Design review of a minibinder against Heyndrickxia Jag/EloR

The target was the RNA-binding cell elongation regulator Jag/EloR from Heyndrickxia, possibly a single domain of it.

Target sequence: MKEVTATGQSVEEAVEVALGKLNVTKERIEYQIIDEGKKGLFGIFGSRPAIVHVQLKPDPIEEAKIYLLEIVKQMGIDAKIEVKIEGNTAEFKLSGEKMALLIGKRGQTLNSLQLLTQLIANRVNFIIA

Starting binder sequence: PPKTKEEKIKEARELLRKIYSISKKFFGNEEFEAAVKRLFEYLYDLSPKEAFEIFNEVKEEEQ

Co-folded model of the target and the binder:
Amino acid sequence: MKEVTATGQSVEEAVEVALGKLNVTKERIEYQIIDEGKKGLFGIFGSRPAIVHVQLKPDPIEEAKIYLLEIVKQMGIDAKIEVKIEGNTAEFKLSGEKMALLIGKRGQTLNSLQLLTQLIANRVNFIIA
Amino acid sequence: PPKTKEEKIKEARELLRKIYSISKKFFGNEEFEAAVKRLFEYLYDLSPKEAFEIFNEVKEEEQ
Repeated sequence: MKEVTATGQSVEEAVEVALGKLNVTKERIEYQIIDEGKKGLFGIFGSRPAIVHVQLKPDPIEEAKIYLLEIVKQMGIDAKIEVKIEGNTAEFKLSGEKMALLIGKRGQTLNSLQLLTQLIANRVNFIIA
Repeated sequence: PPKTKEEKIKEARELLRKIYSISKKFFGNEEFEAAVKRLFEYLYDLSPKEAFEIFNEVKEEEQ
């Protein structure tokens, strides 16, 4: 489930309903207000629910993978990246030819790539196969 | 065949523009900027001066 439309007595309530249905935290979603709702007279006459459309943000892990593959391609390296979630970190397992170029002197190139990737997706660690 | 310095600098600018578009909010962060410059020194075999110049050129373009 990537998106949902939800209702509530307020925009905040509608968003909370959507988070429950998507089973995610608020930081992982974007939403659009379809209807802010209206509090009727004593909550009886003319009230109208708030309606929101909530969707998951683009997957930061997949975006980080695409970003890294583009950089590595510019280095002249045709690498494969396998992603494995280990607790609260994502392991990017890099394999292919010319891995020494990817690592660089004293691992400095690889370390720089990891720092840049971490800006897109938190808690990413690289493993060289 | 080996790439010329001019080709390396051109490729570095193109890649840096992509990095900027994805990570614009981190420009100004000292650690981020240092990491990008170091990456380009190693990736394109550039001097620290060359990497600094390319970085600032792209940063100014996007302002």

All structures and binding outcomes described here came from computation, and none was measured.

Trial 1. K18N/Y42L changed a lysine in the binder's first helix and a tyrosine in its second. The starting design, which was the first incumbent, could not be placed reliably on the target, so neither residue had known partners. When the two changes were introduced, predicted binding declined. The variant could not be placed reliably either, which left no structural explanation for the loss of the charge and the aromatic ring going badly. The starting design remained the incumbent.

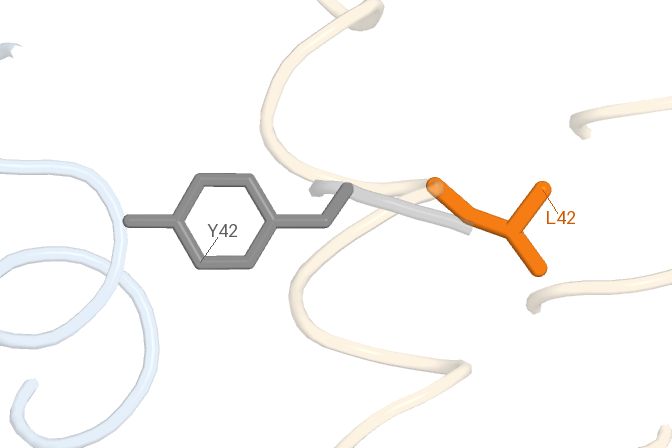
Binder change Y42L, with the old binder overlaid on the new pose, the old side chain in gray and the new in orange; target residues, blue in these close-ups, are too distant to appear here. Each close-up shows one of several predicted models, with close polar atoms joined by dashes; the text goes by what most predictions agree on, which may be fewer bonds.

Trial 2. K24P/F26L altered the loop between the binder's first two helices, where again no contacts could be assigned. The pair weakened predicted affinity. The binder's position stayed uncertain. Proline restricts the backbone and leucine offers less surface than phenylalanine, but there was no dependable complex in which to judge either effect. Neither change was kept.

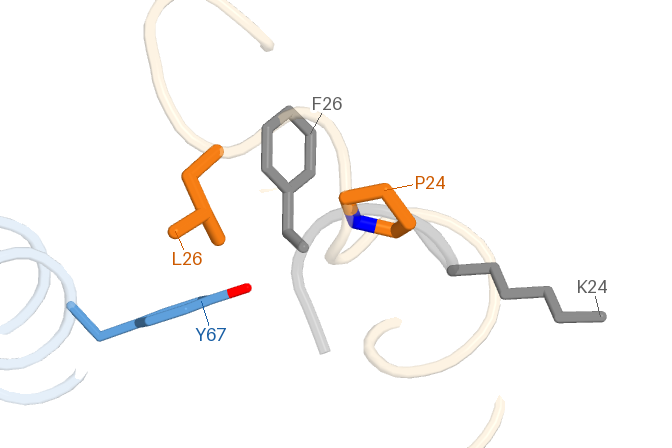
Binder changes K24P/F26L near target Y67, with the old binder overlaid on the new pose.

Trial 3. Y42N replaced the second-helix tyrosine, still without assignable partners, with a small amide. The modeled grip on the target tightened. The binder now took up a defined position, with N42 resting against target Q108 and hydrogen bonding both to the backbone of that residue and to target S112. Asparagine can donate and accept hydrogen bonds close to its own backbone, which probably suited this polar stretch of target helix better than a long ring or the leucine of trial 1. This variant became the incumbent.

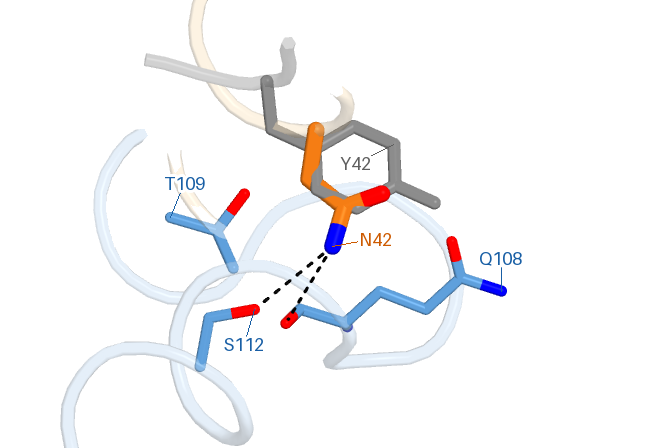
Binder change Y42N with target Q108, T109 and S112.

Trial 4. E30P/F32H changed the beginning of the binder's second helix. E30 had no persistent partner, while F32 lay against target L116 and L119. The variant was predicted to engage the target far more strongly than the incumbent did. H32 stayed against target L119 and formed a hydrogen bond to target Y67, whereas P30 made no lasting contact. The first helix also gained contacts: binder L15 met target I71, and binder K18 lay against target E70 and formed a salt bridge with it. Histidine plausibly offered a ring for the leucine surface together with a polar group for the tyrosine. Proline is often comfortable at the start of a helix and may have helped too, so the credit could not be divided. Both changes were carried forward.

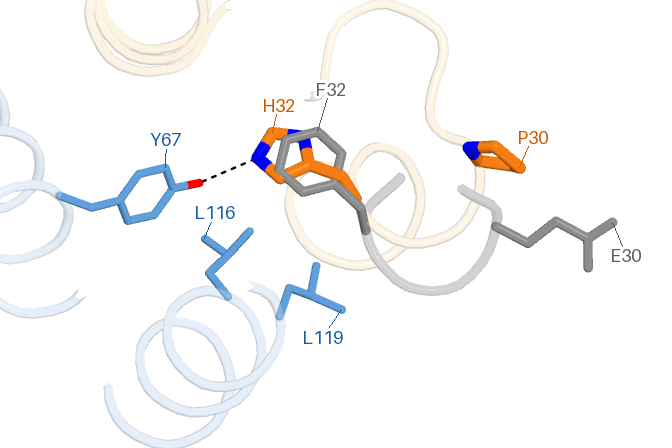
Binder changes E30P/F32H with target Y67, L116 and L119.

Trial 5. S23L/L43D changed a binder loop serine that touched target Y67 and a second-helix leucine that sat against target M75 and T109. The modeled complex suggested much looser binding than for the incumbent. The binder no longer had a reliable position on the target. Putting a carboxylate against a largely nonpolar patch was a likely cause, since it would give up water without gaining a countercharge. The larger residue at position 23 could also have crowded target Y67. Both changes were discarded.

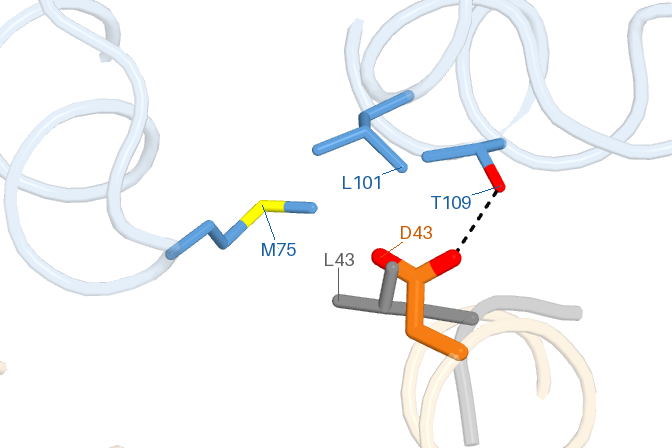
Binder change L43D with target M75, L101 and T109.

Trial 6. P2K placed a lysine near the binder's N-terminus, where the proline had no regular contact with the target. With this change, predicted binding held roughly steady. K2 found no partner either, so the position seemed to lie outside the interface. The incumbent was retained.

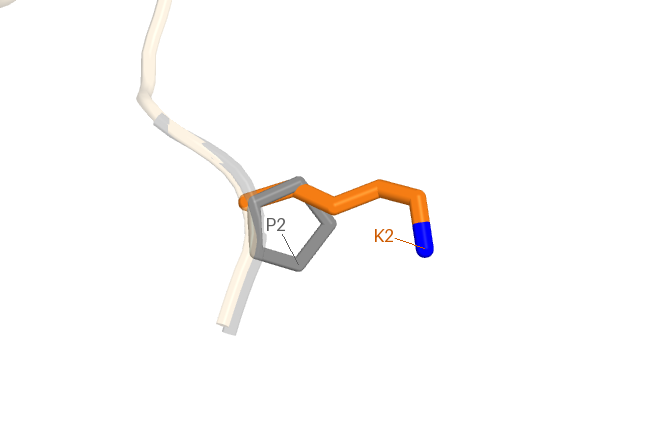
Binder change P2K, with no target residue near enough to be shown.

Trial 7. F26Y/A35G changed two nonpolar binder residues. F26, in the loop, nestled among target Y67, L119 and I120, and A35, in the second helix, rested on target L116. Together the changes lowered predicted affinity. Y26 kept only the contact with target I120, G35 merely grazed target L116, and the salt bridge from binder K18 to target E70 disappeared. The added hydroxyl may have shifted the ring out of its niche, while glycine removed a contacting methyl group and tends to destabilize helices. Either could have contributed, and neither was kept.

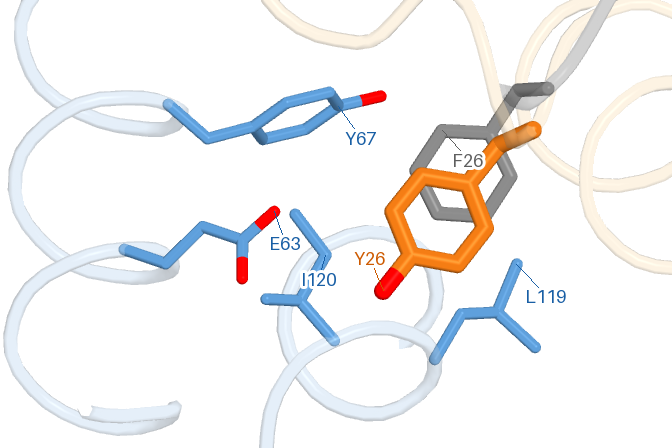
Binder change F26Y with target E63, Y67, L119 and I120.

Trial 8. E31R reversed the charge of a second-helix binder residue that leaned on target L119. The predicted grip neither tightened nor loosened appreciably. R31 leaned on the same leucine. That contact probably relied on the aliphatic stem that glutamate and arginine share, with the charged tip mattering little. The incumbent stayed as it was.

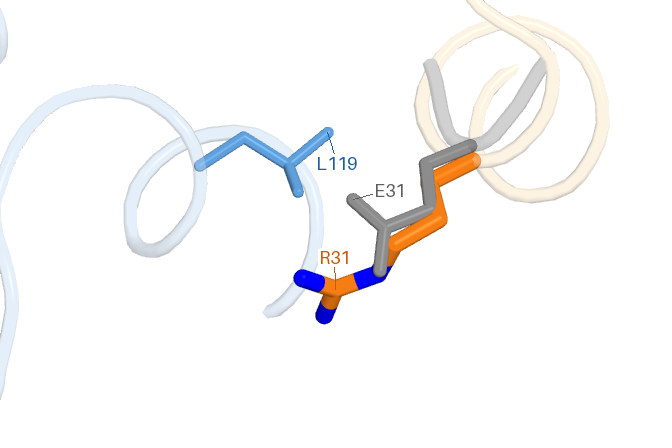
Binder change E31R with target L119.

Trial 9. N42Y/L43I restored the original tyrosine and changed its neighbor to an isomer. Binder N42 had been hydrogen bonded to target S112 and the backbone of target Q108, and binder L43 had contacted target M75 and T109. In the prediction, this variant engaged the target less strongly than the incumbent did. Y42 lay across target Q108, T109 and S112 without hydrogen bonding, while I43 kept the leucine's partners. Binder K18 lost its salt bridge to target E70, and binder L39 came away from target L116. In line with trial 3, surface contact at position 42 appeared a poor substitute for hydrogen bonds, although a cost from the branched isoleucine could not be excluded. The pair was dropped.

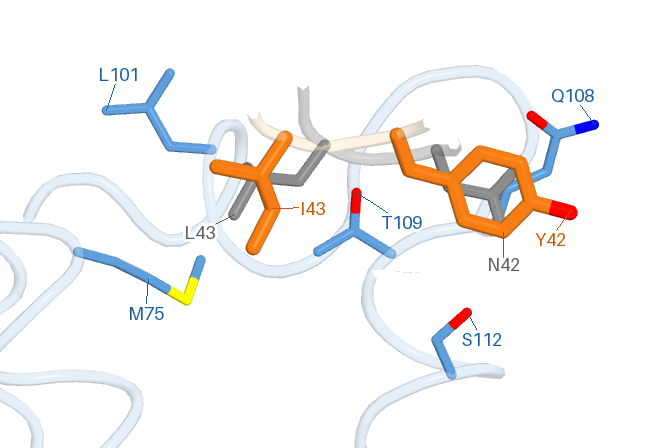
Binder changes N42Y/L43I with target M75, L101, Q108, T109 and S112.

Trial 10. E14L/I22L put two leucines into the binder's first helix. E14 had only brushed target Q74, whereas I22 lay against target Y67 and E70. The modeled complex pointed to looser binding than for the incumbent. The binder adopted a different pose, in which neither leucine had a lasting contact with the target. A new nonpolar patch at position 14 might have favored another arrangement, but the contacts did not reveal which change caused the move. The incumbent was unchanged.

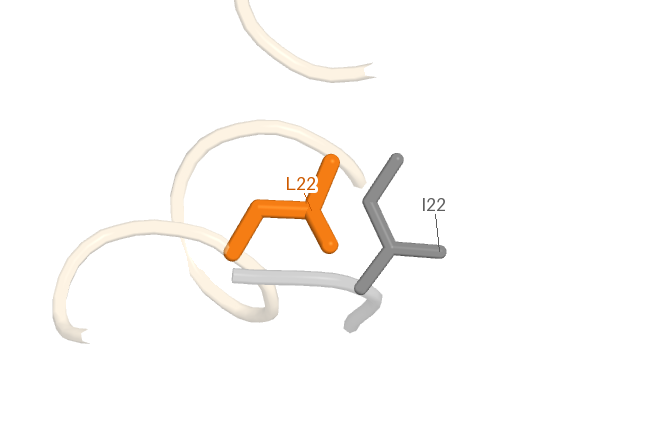
Binder change I22L, with the old binder overlaid on the new pose and no target residue near enough to be shown.

Trial 11. I22L/R38S paired the same replacement of binder I22, the neighbor of target Y67 and E70, with a change in the second helix. There, binder R38 had skimmed target S112 and L115. When both were introduced, predicted binding stayed about level. L22 kept the isoleucine's partners, and S38 hydrogen bonded to target S112. Elsewhere, binder K25 lost its salt bridge to target E63, binder F26 left target Y67, and binder L39 left target L116. The new bond may have offset these losses. Leucine at position 22 was tolerated in this setting, which cast some suspicion on E14L in the previous trial. Neither change was adopted.

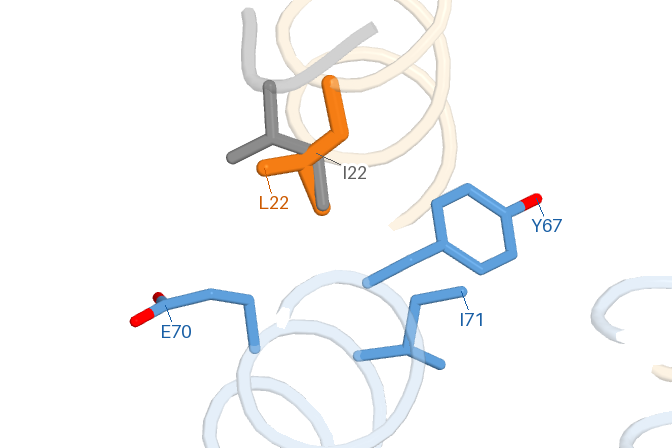
Binder change I22L with target Y67, E70 and I71.

Trial 12. E41M/N42Y changed adjacent residues of the binder's second helix. E41 had no consistent target partner, and N42 held the hydrogen bonds to target Q108 and S112. The combination sharply weakened predicted affinity. M41 found nothing to contact, and Y42 touched only target Q108. Binder K18 no longer rested against target E70, nor binder L39 against target L116. Losing the asparagine's bonds was again a likely cost, though the contacts did not establish why the drop was larger than in trial 9. Both changes were set aside.

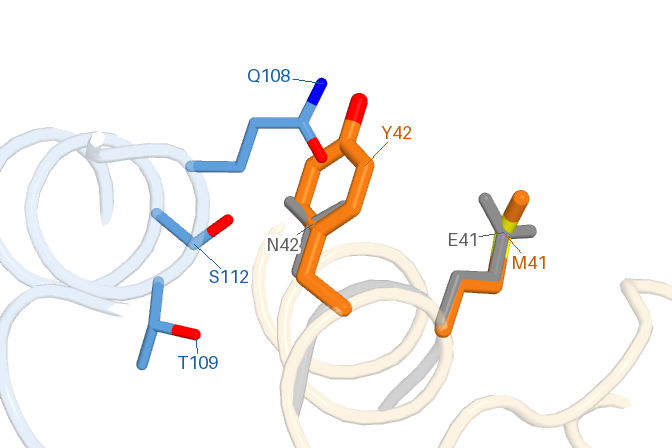
Binder changes E41M/N42Y with target Q108, T109 and S112.

Trial 13. H32F/R38K returned binder position 32 to phenylalanine and made a conservative change at position 38. H32 had hydrogen bonded to target Y67 and touched target L119, while R38 had only slight contact with target S112 and L115. The computed grip loosened greatly. F32 lay against target L116 and L119 but could not form the hydrogen bond, and K38 just reached target S112. Binder F26 also lost target Y67, and binder L39 lost target L116. Since a variant lacking R38 had been tolerated in trial 11, removal of the histidine was the likelier cause. This supported a role for H32 in trial 4 without isolating it. The incumbent stood.

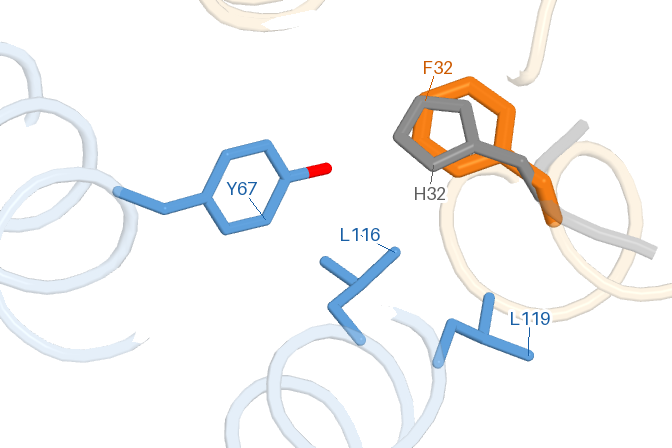
Binder change H32F with target Y67, L116 and L119.

Trial 14. F26Y, this time alone, added a hydroxyl to the binder ring that sat among target Y67, L119 and I120. The variant was expected to engage the target far less strongly than the incumbent did. Y26 hydrogen bonded to target E63 and stayed against target I120, but parted from target Y67 and L119. Binder H32 gained contact with target L116, while binder L43 lost target T109. The new hydrogen bond apparently did not repay the loss of nonpolar packing, which had also been seen in trial 7. Why the change fared worse alone than with A35G was not evident from the contacts. F26 was retained.

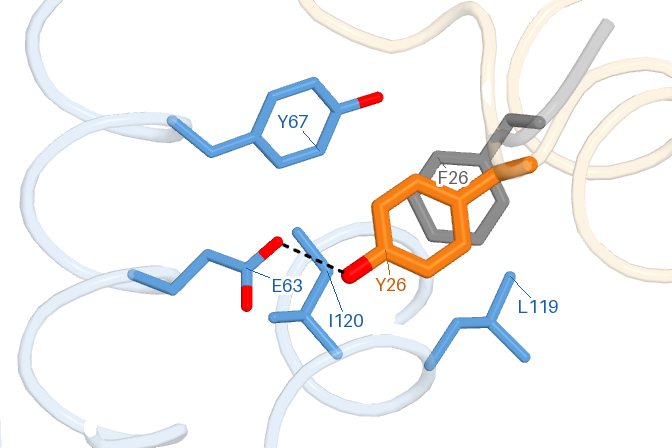
Binder change F26Y with target E63, Y67, L119 and I120.

Trial 15. E14F/N42T changed binder E14, at the fringe of target Q74, and binder N42, the hydrogen-bonding partner of target Q108 and S112. The modeled complex indicated that binding loosened relative to the incumbent. F14 made fuller contact with target Q74, but T42 only rested against target Q108 and formed neither hydrogen bond. Threonine is polar, yet its shorter, branched side chain may have been unable to reproduce the amide's geometry. The effect of F14 could not be separated, and the pair was not kept.

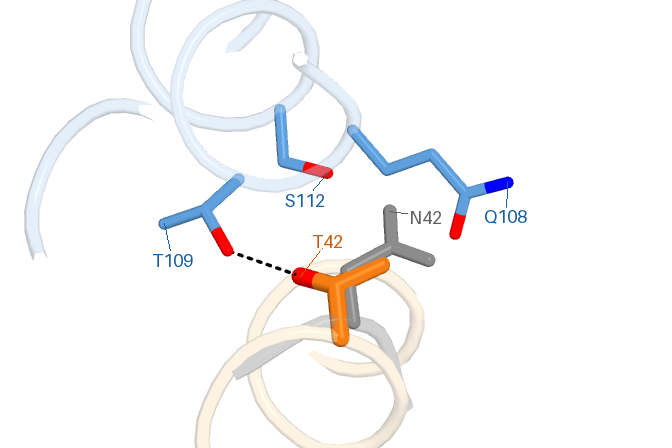
Binder change N42T with target Q108, T109 and S112.

Trial 16. N42G removed the binder side chain that lay against target Q108 and bonded to its backbone and to target S112. When this change was made, predicted binding declined. G42 was left with only glancing contact with target Q108 and T109. Relief from the tyrosine's bulk therefore seemed insufficient to explain trial 3. The asparagine itself probably contributed, although glycine may also have softened the helix. N42 stayed in the incumbent.

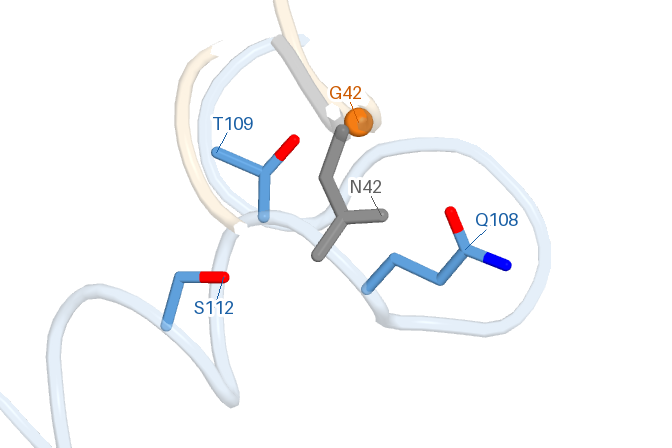
Binder change N42G with target Q108, T109 and S112.

Trial 17. E31K/L39H changed two residues of the binder's second helix. E31 touched target L119, and L39 sat against target S112, L113 and L116. The pair greatly reduced predicted affinity. The binder could no longer be placed with any certainty. Because a positive charge at position 31 had been harmless in trial 8, L39H was the stronger suspect. Unlike at position 32, a histidine here may have been pressed against leucines without a suitable polar partner. Both changes were rejected.

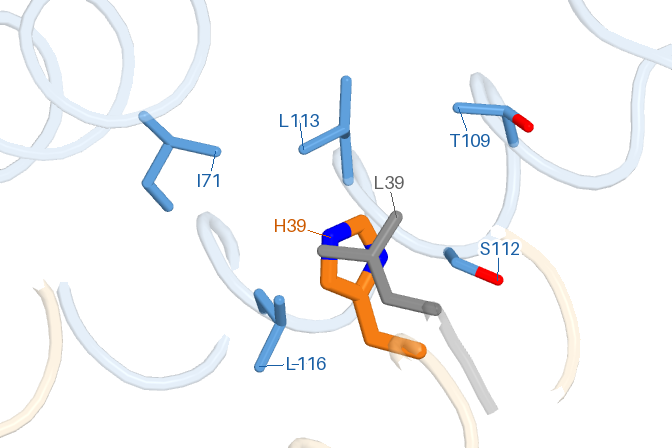
Binder change L39H with target I71, T109, S112, L113 and L116.

Trial 18. L43F/F52E changed binder L43, which contacted target M75 and T109, and binder F52, a third-helix residue with no sustained target contact. The predicted grip on the target tightened. F43 kept the leucine's partners and extended to target I77 and L101, while E52 remained without a partner. Binder H32 gained target L116, and binder L39 traded that residue for target M75. The larger ring probably filled a nonpolar hollow that leucine had only partly occupied, consistent with the poorer results of the aspartate and isoleucine variants. An indirect contribution from F52E remained possible. Both changes were carried forward.

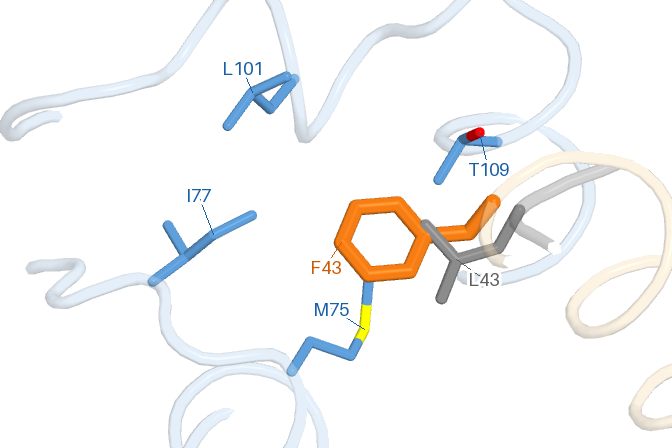
Binder change L43F with target M75, I77, L101 and T109.

The best design overall was that of trial 18, which differed from the start by E30P/F32H/Y42N/L43F/F52E. It was predicted to bind far better than the starting design, and its interface was modeled with confidence.

Final binder sequence: PPKTKEEKIKEARELLRKIYSISKKFFGNPEHEAAVKRLFENFYDLSPKEAEEIFNEVKEEEQ

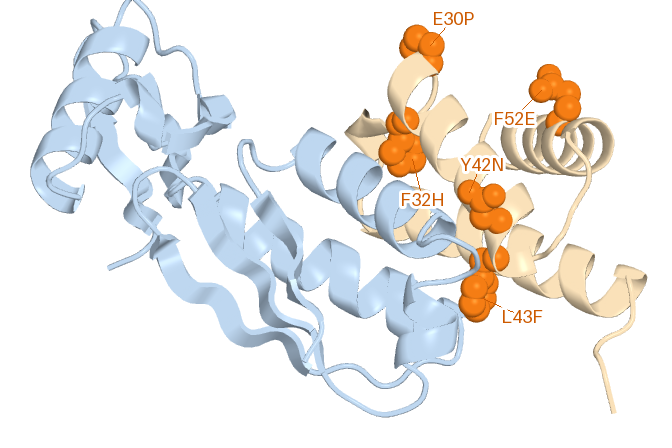
The final complex, with the target in pale blue, the binder in pale orange and the side chains that differ from the start as orange spheres.

The predictions favored a nonpolar contact surface with precisely placed polar groups. On the binder's second helix, that meant a large hydrophobic residue, phenylalanine, at position 43 for target M75, I77, L101 and T109, and leucine at 39 for target M75, S112 and L113, with A35 and V36 covering target L116. Asparagine was preferred at 42, beside target Q108 and hydrogen bonded to target S112. Histidine was favored at 32, where it bonded to target Y67 and lay against target L116 and L119. In the loop, position 26 called for phenylalanine against target Y67, L119 and I120. Binder L15, I19, I22 and S23 completed the surface along target Y67, E70, I71 and Q74, and binder K18 and K25 formed salt bridges to target E70 and E63, although none of these was tested alone.

The predictions argued most directly against tyrosine at binder position 26 and tyrosine or glycine at 42. On the evidence of paired changes, they also disfavored aspartate at 43, histidine at 39, phenylalanine at 32 and threonine at 42. Positions 2 and 31 each tolerated a positive residue, and 22 and 38 tolerated leucine and serine together, with no predicted gain.